# Mutating a nanobody against ribonuclease VapC

The target is the bacterial ribonuclease VapC: MGLTHLDAGVIIGFLDANDAHHNTARAALTQILEQGDHIAMAASALAECLVGPARKGDASIQLVRDALTQLPVKIVDLNSEIAAEAARIRSRHRTLRLPDALAIATAVVSDATQLVTTDRRWPTQHAMKLNVNITQI

The starting nanobody, numbered sequentially rather than by an antibody scheme: QVQLVESGGGLVQPGGSLRLSCAASRSISDIDVVGWYRQAPGKERESVASHWPDLPPNYADSVKGRFTISRDNAKNTVYLQMNSLKPEDTAVYYCTTINIMSIERSWGQGTQVTVSS

Predicted complex (target, then binder):
């Protein structure tokens, strides 16, 4: 039994039937849960998931938040240890945006076995010198 | 808009069982989330059980192992099997559905469950 973190792209893909990653995200979550892994995501990734709903108004934000609480996915709060780790990752990898670095740092500080992302532009696990496996879907 | 009608509530002794049903006015096969909430007197409504298609159901810690949510798409019905009932399960139980893309949430009117000696 392990711990899998998800970036915002995986959750957005899961929620949105029109997303290019919809089927892949649904299959990934099913497989992770069947393997008995716990699932988590960074609070910063939640913020990213809510940008689209925010453009539609507060009712859409509340609906998506309610739906997400019905997934077996823990939200991990941002604390100073995660913030410091994100800064180190971002400073060493200039192509990473801060939200990406926050998602990666959250997984690292949580001792996750893997972090699943839809973003194919991230540096590899090896290039970032991480103990967390980066799975790109 | 989906109309939801719950049934199957009632009075039961501690340790007993009830099965709640929630009939939907239209197909639930395309609905993202189905769920059950409950509200005890003087308390806020709380999630009890929920189900996304193709994922395992999710349950409140207080009901895990005792309650089972299911859906029957052919009958447009959502169920809550409640076993090993306790007095603290006494509440009005509400069926709910969420469609994310249409920004739609529906609630039933509720069915009373009372667990008492």
């Amino acid at each position: 039994m392990g711990l899998t973190h998800l970036d915002a792209g995986v959750i957005i893909g899961f929620l949105d039937a029109n997303d290019a990653h919809h089927n892949t995200a649904r299959a990934a979550l099913t497989q992770i849960l069947e393997q008995g892994d716990h699932i988590a995501m960074a609070a910063s990734a939640l913020a990213e998931c809510l940008v689209g709903p925010a453009r539609k108004g507060d009712a859409s934000i509340q609906l998506v938040r309610d739906a997400l609480t019905q997934l077996p996915v823990k939200i991990v709060d941002l604390n100073s240890e995660i913030a410091a780790e994100a800064a180190r990752i971002r400073s060493r990898h200039r192509t990473l945006r801060l939200p990406d670095a926050l998602a990666i740092a959250t997984a690292v500080v949580s001792d996750a076995t893997q972090l699943v992302t839809t973003d194919r532009r991230w540096p590899t696990q090896h290039a970032m010198k991480l103990n967390v496996n980066i799975t790109q879907i | 808009q989906v109309q939801l009608v719950e049934s199957g509530g009632g009075l039961v002794q501690p340790g007993g069982s009830l099965r709640l049903s929630c009939a939907a006015s239209r197909s639930i096969s395309d609905i993202d989330v189905v769920g059950w909430y409950r509200q005890a007197p003087g308390k806020e409504r709380e999630s009890v059980a929920s189900h996304w298609p193709d994922l395992p159901p999710n349950y409140a810690d207080s009901v895990k192992g005792r309650f089972t949510i299911s859906r029957d798409n052919a009958k447009n019905t959502v169920y809550l099997q409640m076993n090993s009932l306790k007095p603290e399960d006494t509440a009005v139980y509400y069926c709910t559905t969420i469609n994310i893309m249409s920004i739609e949430r529906s609630w039933g009117q509720g069915t009373q469950v009372t667990v008492s000696s």

None of these binders has been made or assayed; all structures and binding effects are predictions.

## Asp32Asn/Asp54Val

The mutant with Asp32Asn in CDR1 and Asp54Val in CDR2 ranks far worse than the starting design, its parent. In the parent, Asp32 only grazes target Arg26, while the Asp54 backbone hydrogen-bonds to target Thr30. The mutant cannot be placed reliably. Removing negative charge near an arginine may be costly, but the two mutations cannot be judged separately.

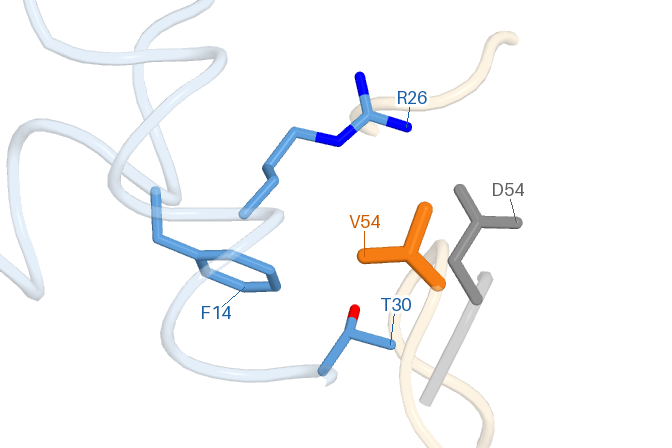
Asp54Val, with the old side chain in gray, the new one in orange and target Phe14, Arg26 and Thr30 in blue. Dashes in these pictures mark polar contacts in a single prediction; the text counts only contacts that most of the models share.

## Ser50Asp

Ser50Asp, in CDR2, is strongly disfavored by the calculation. Ser50 hydrogen-bonds to both the backbone and side chain of target Gln70, whereas the mutant has no dependable binding geometry. A carboxylate here probably pays heavily for shedding water, and it cannot donate a hydrogen bond as a hydroxyl can.

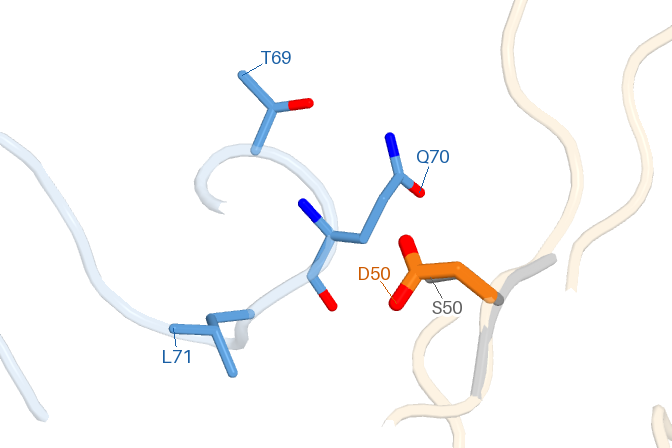
Ser50Asp laid onto the parent's pose, beside target Thr69, Gln70 and Leu71.

## Ile98Val

In CDR3, Ile98Val is expected to hurt. Isoleucine lies against Leu63, Asp66 and Ala67 on a target helix. Valine, one carbon smaller, keeps only Leu63, and binder Arg105 loses its own contact with that leucine. The shorter side chain seems to leave the helix less well covered.

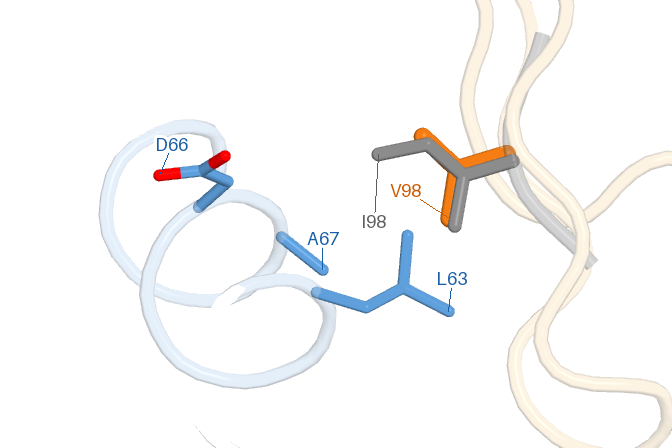
Ile98Val with target Leu63, Asp66 and Ala67.

## Asn58Trp

The CDR2 mutant Asn58Trp ranks better and becomes the parent. Asparagine merely skims target residues Thr69 to Pro72, but tryptophan rests on Pro72, plausibly because a broad aromatic face suits the proline ring. Elsewhere, binder Pro56 gains contact with target Glu34, and binder Ile100 with target Leu63.

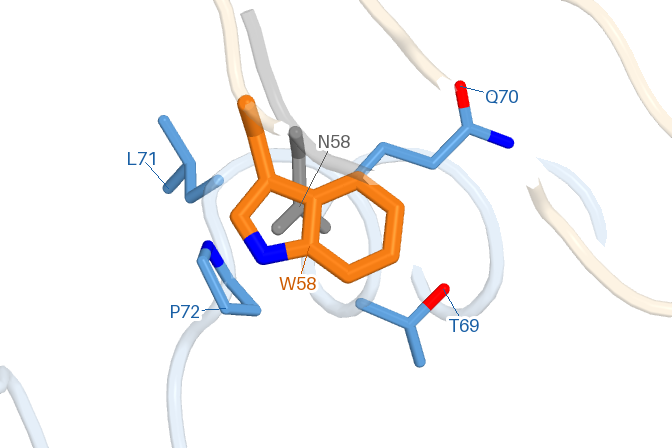
Asn58Trp with target Thr69, Gln70, Leu71 and Pro72.

## Pro56Gly/Glu104Leu

Pro56Gly in CDR2 and Glu104Leu in CDR3 together rank far below the parent. Pro56 sits against target Leu33 and Glu34, while Glu104 hardly reaches target Leu63. No reliable complex emerges for the mutant. Glycine may both remove packing surface and loosen the loop, though Glu104Leu could share the cost.

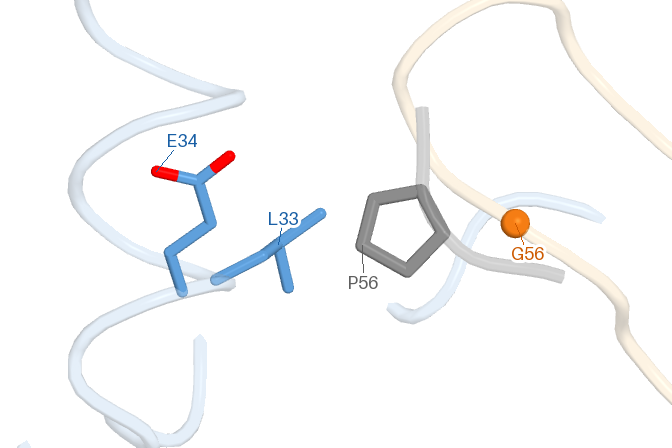
Pro56Gly with target Leu33 and Glu34.

## Leu55Trp/Ile98Ser

The calculation disfavors Leu55Trp/Ile98Ser, which spans CDR2 and CDR3. Leu55 contacts target Phe14 and Leu33, and tryptophan extends this to Leu29, Ile39, Leu71, Pro72 and Val73. Ser98, however, gives up isoleucine's hold on the target helix. The binder shifts, and its hydrogen bonds to target Gln70 rearrange. Wider hydrophobic contact at one site apparently does not offset the disturbance elsewhere.

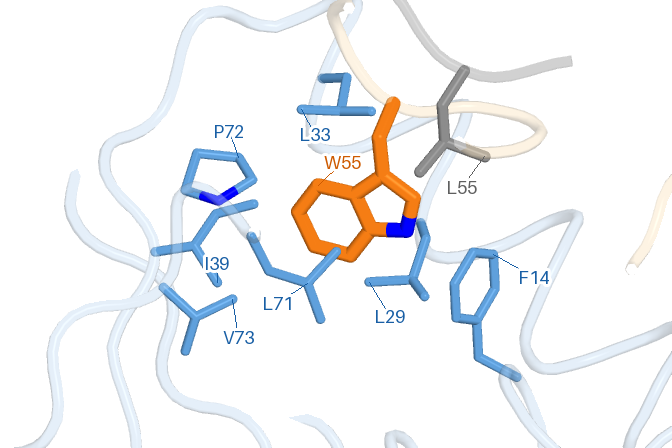
Leu55Trp among target Phe14, Leu29, Leu33, Ile39, Leu71, Pro72 and Val73.

## Trp58Lys/Ile100Val

Trp58Lys in CDR2 with Ile100Val in CDR3 ranks worse. Lysine trades packing on target Pro72 for contact with Gln70 and a hydrogen bond to the Thr69 backbone. Val100 keeps target Leu63 but loses Leu15 and Ala67. Binder Ser50 and Trp52 also gain hydrogen bonds, so the lost nonpolar packing may outweigh the polar gains.

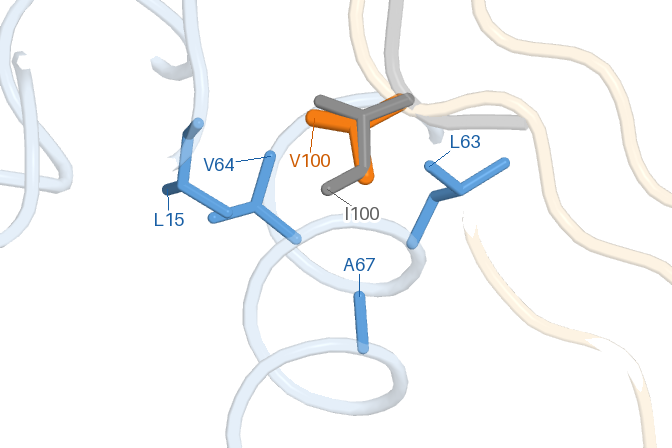
Ile100Val with target Leu15, Leu63, Val64 and Ala67.

## Val33Ala/Ile103Ser

Val33Ala in CDR1 with Ile103Ser in CDR3 is favored, and both are carried forward. Each smaller side chain actually loses packing: position 33 on target Gln70, and position 103 on target Lys56, Ala59, Ser60 and Leu63. Meanwhile Gln70 gains hydrogen bonds with the binder's Val34 backbone and Ser50, plus contact with Trp52. Alanine may give the glutamine room to settle, but neither mutation is tried alone.

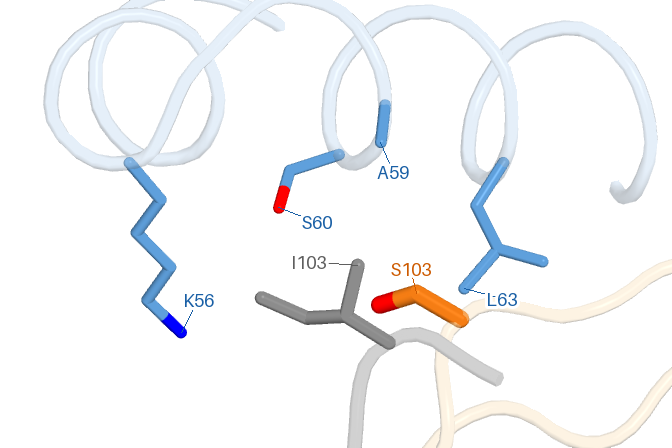
Ile103Ser with target Lys56, Ala59, Ser60 and Leu63.

## Thr96Pro/Arg105Gly

The CDR3 pair Thr96Pro/Arg105Gly is expected to hurt greatly. Arg105 forms a salt bridge with target Asp66 and a hydrogen bond with target Gln70, neither of which glycine retains. The binder docks differently, and position 96 moves from the edge of Gln70 onto target Leu63. Lost polar contacts and altered backbone preferences could both contribute.

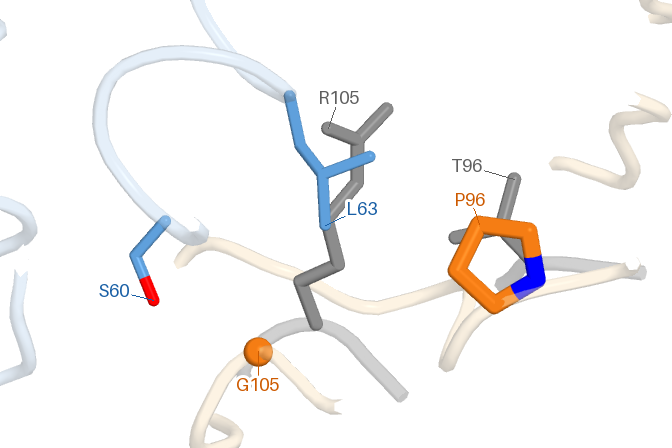
Thr96Pro/Arg105Gly near target Ser60 and Leu63, with the parent laid onto the mutant's pose.

## Trp58Val/Ser103Val

Trp58Val/Ser103Val ranks much worse. Trp58 spans target Leu33 and Pro72, whereas Val58 touches Leu71 and Pro72. Val103 adds packing on target Ala59 and Ser60, but binder Val34, Ser50 and Trp52 lose their newly gained interactions with target Gln70. Valine may be too short to brace CDR2 as tryptophan does, although its effect is not isolated.

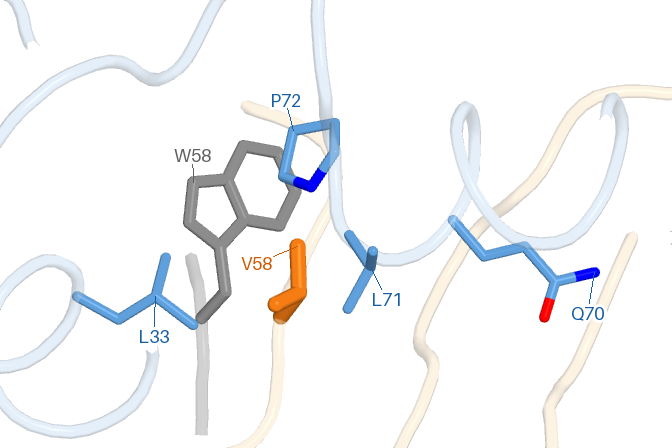
Trp58Val with target Leu33, Gln70, Leu71 and Pro72.

## Gly35Pro/Ile98Leu

Gly35Pro in CDR1 with Ile98Leu in CDR3 is heavily disfavored. Position 35 loses its faint contact with target Gln70, and position 98 moves from target Asp66 and Gln70 to Ala67. The binder slips, breaking the hydrogen bonds from its Val34 backbone and Arg105 to Gln70. Proline may distort the backbone next to Val34.

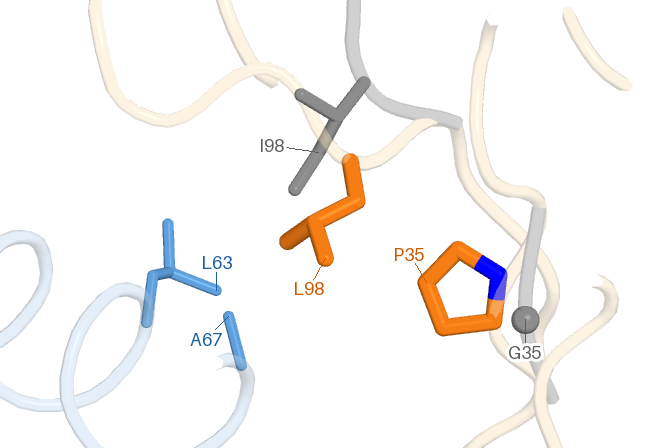
Gly35Pro/Ile98Leu near target Leu63 and Ala67, with the parent laid onto the mutant's pose.

## Trp52Tyr

The single CDR2 mutation Trp52Tyr ranks far worse. Tryptophan covers target Phe14, Leu15, Ala67, Gln70 and Leu71. Tyrosine hydrogen-bonds to the Ala67 backbone but no longer packs against Leu15 or Ala67, and binder Val34 loses its bond to Gln70. This largely hydrophobic patch appears to need the larger ring system.

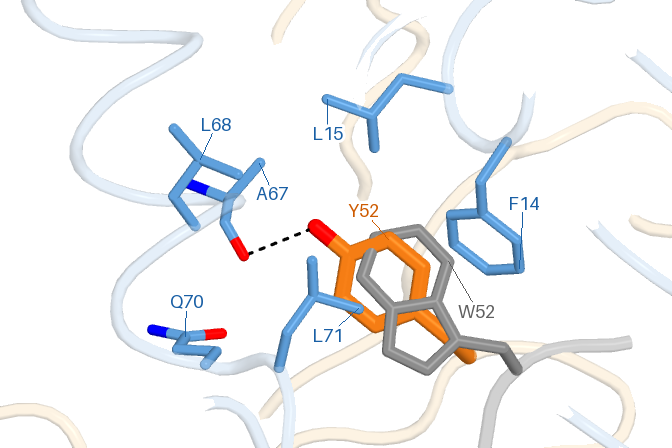
Trp52Tyr with target Phe14, Leu15, Ala67, Leu68, Gln70 and Leu71.

## Ile98Phe

Ile98Phe is disfavored. In this parent, isoleucine contacts target Asp66 and Gln70, while phenylalanine contacts Leu63, Asp66 and Ala67. These contacts do not explain the decline. Since valine also ranks worse, the site may select for shape more than bulk.

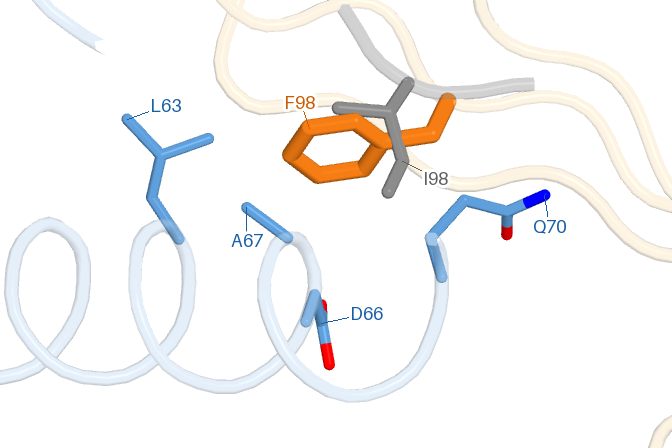
Ile98Phe with target Leu63, Asp66, Ala67 and Gln70.

## Trp58Ser/Arg105Thr

Trp58Ser/Arg105Thr falls far below the parent in rank. Serine gives up tryptophan's packing on target Leu33 and Pro72, and threonine loses arginine's bonds to target Asp66 and Gln70. The binder takes a different orientation, with Thr105 against target Arg55, perhaps because two anchors are removed at once.

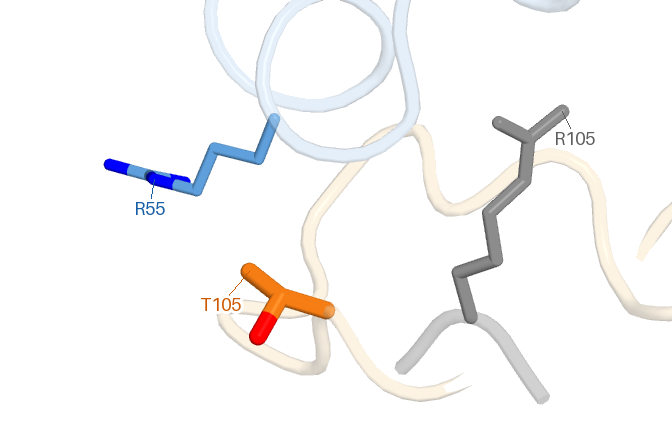
Arg105Thr near target Arg55, with the parent laid onto the mutant's pose.

## Pro53Gln/Ser103Ile

Pro53Gln in CDR2 with Ser103Ile in CDR3 is expected to help, and this mutant becomes the parent. Neither residue at position 53 makes lasting contact with the target. The restored Ile103 lies against target Ala59 and Leu63, where serine offered little, although binder Arg105 loses its salt bridge to target Asp66. The gain could come from renewed packing, a more relaxed CDR2 backbone, or both.

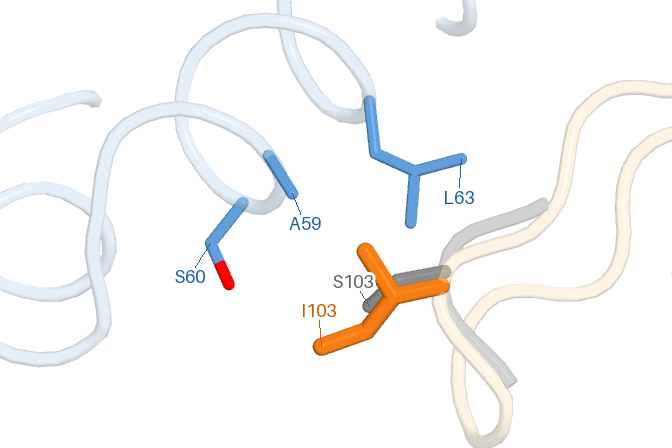
Ser103Ile with target Ala59, Ser60 and Leu63.

## Leu55Arg/Pro56Tyr

The calculation strongly disfavors the CDR2 pair Leu55Arg/Pro56Tyr. Leu55 nestles among target Phe14, Arg26, Leu29 and Leu33; arginine keeps only Arg26, bringing two positive charges together. Tyr56 retains target Glu34 but loses proline's contacts with Thr30 and Leu33. Repulsion and lost hydrophobic packing are both likely costs.

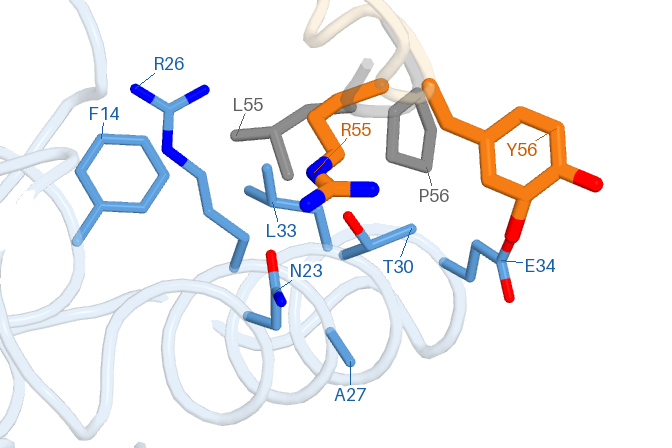
Leu55Arg/Pro56Tyr with target residues including Phe14, Arg26, Thr30, Leu33 and Glu34.

## Gly35Arg

In CDR1, Gly35Arg is expected to hurt severely. Glycine just brushes target Gln70, and the mutant yields no trustworthy placement. There is probably no room here for a long, charged side chain.

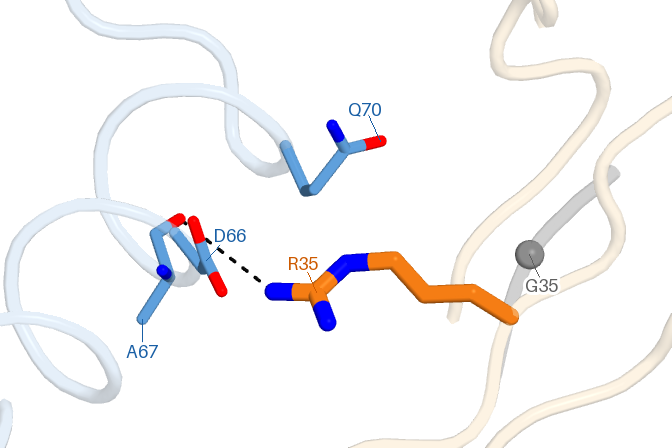
Gly35Arg with target Asp66, Ala67 and Gln70.

## Val33Ala/Pro53Gln/Asn58Trp

The best design overall carries Val33Ala/Pro53Gln/Asn58Trp, with position 103 back at isoleucine. It ranks far better than the start, and its interface is predicted with confidence.

Its sequence: QVQLVESGGGLVQPGGSLRLSCAASRSISDIDAVGWYRQAPGKERESVASHWQDLPPWYADSVKGRFTISRDNAKNTVYLQMNSLKPEDTAVYYCTTINIMSIERSWGQGTQVTVSS

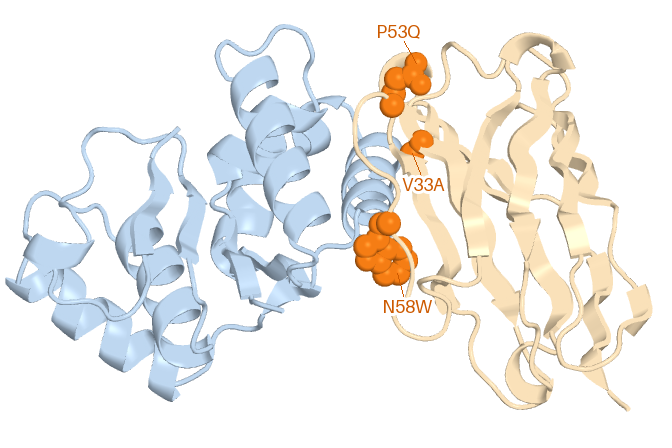
The whole final complex, with the target in pale blue, the binder in pale orange and side chains that differ from the start as orange spheres.

The predictions favor a binder whose CDR2 covers the target's hydrophobic surface: Trp52 on target Phe14, Leu15, Ala67 and Leu71, Leu55 and Pro56 around target Leu33, and Trp58 between that leucine and target Pro72. Single mutations support both tryptophans. In CDR3, they favor isoleucine at position 98 over valine or phenylalanine, while Ile100 and Ile103 cover target Leu63.

Among polar contacts, they favor the small, neutral Ser50 hydrogen-bonding to target Gln70, with glycine at binder position 35 and possibly a small residue at 33. Binder Asp54 pairs with target Arg26, and binder Arg105 meets target Asp66 and Gln70, though both positions are varied only in double mutants.

The changes to avoid, by these predictions, are charged residues at binder positions 35 and 50 and a smaller ring at 52. Double mutants also caution against positive charge beside target Arg26, shrinking binder Trp58 or Arg105, and introducing proline or glycine near the interface. Extra contacts are not enough in themselves: the favored designs combine hydrophobic packing with hydrogen bonds to target Gln70.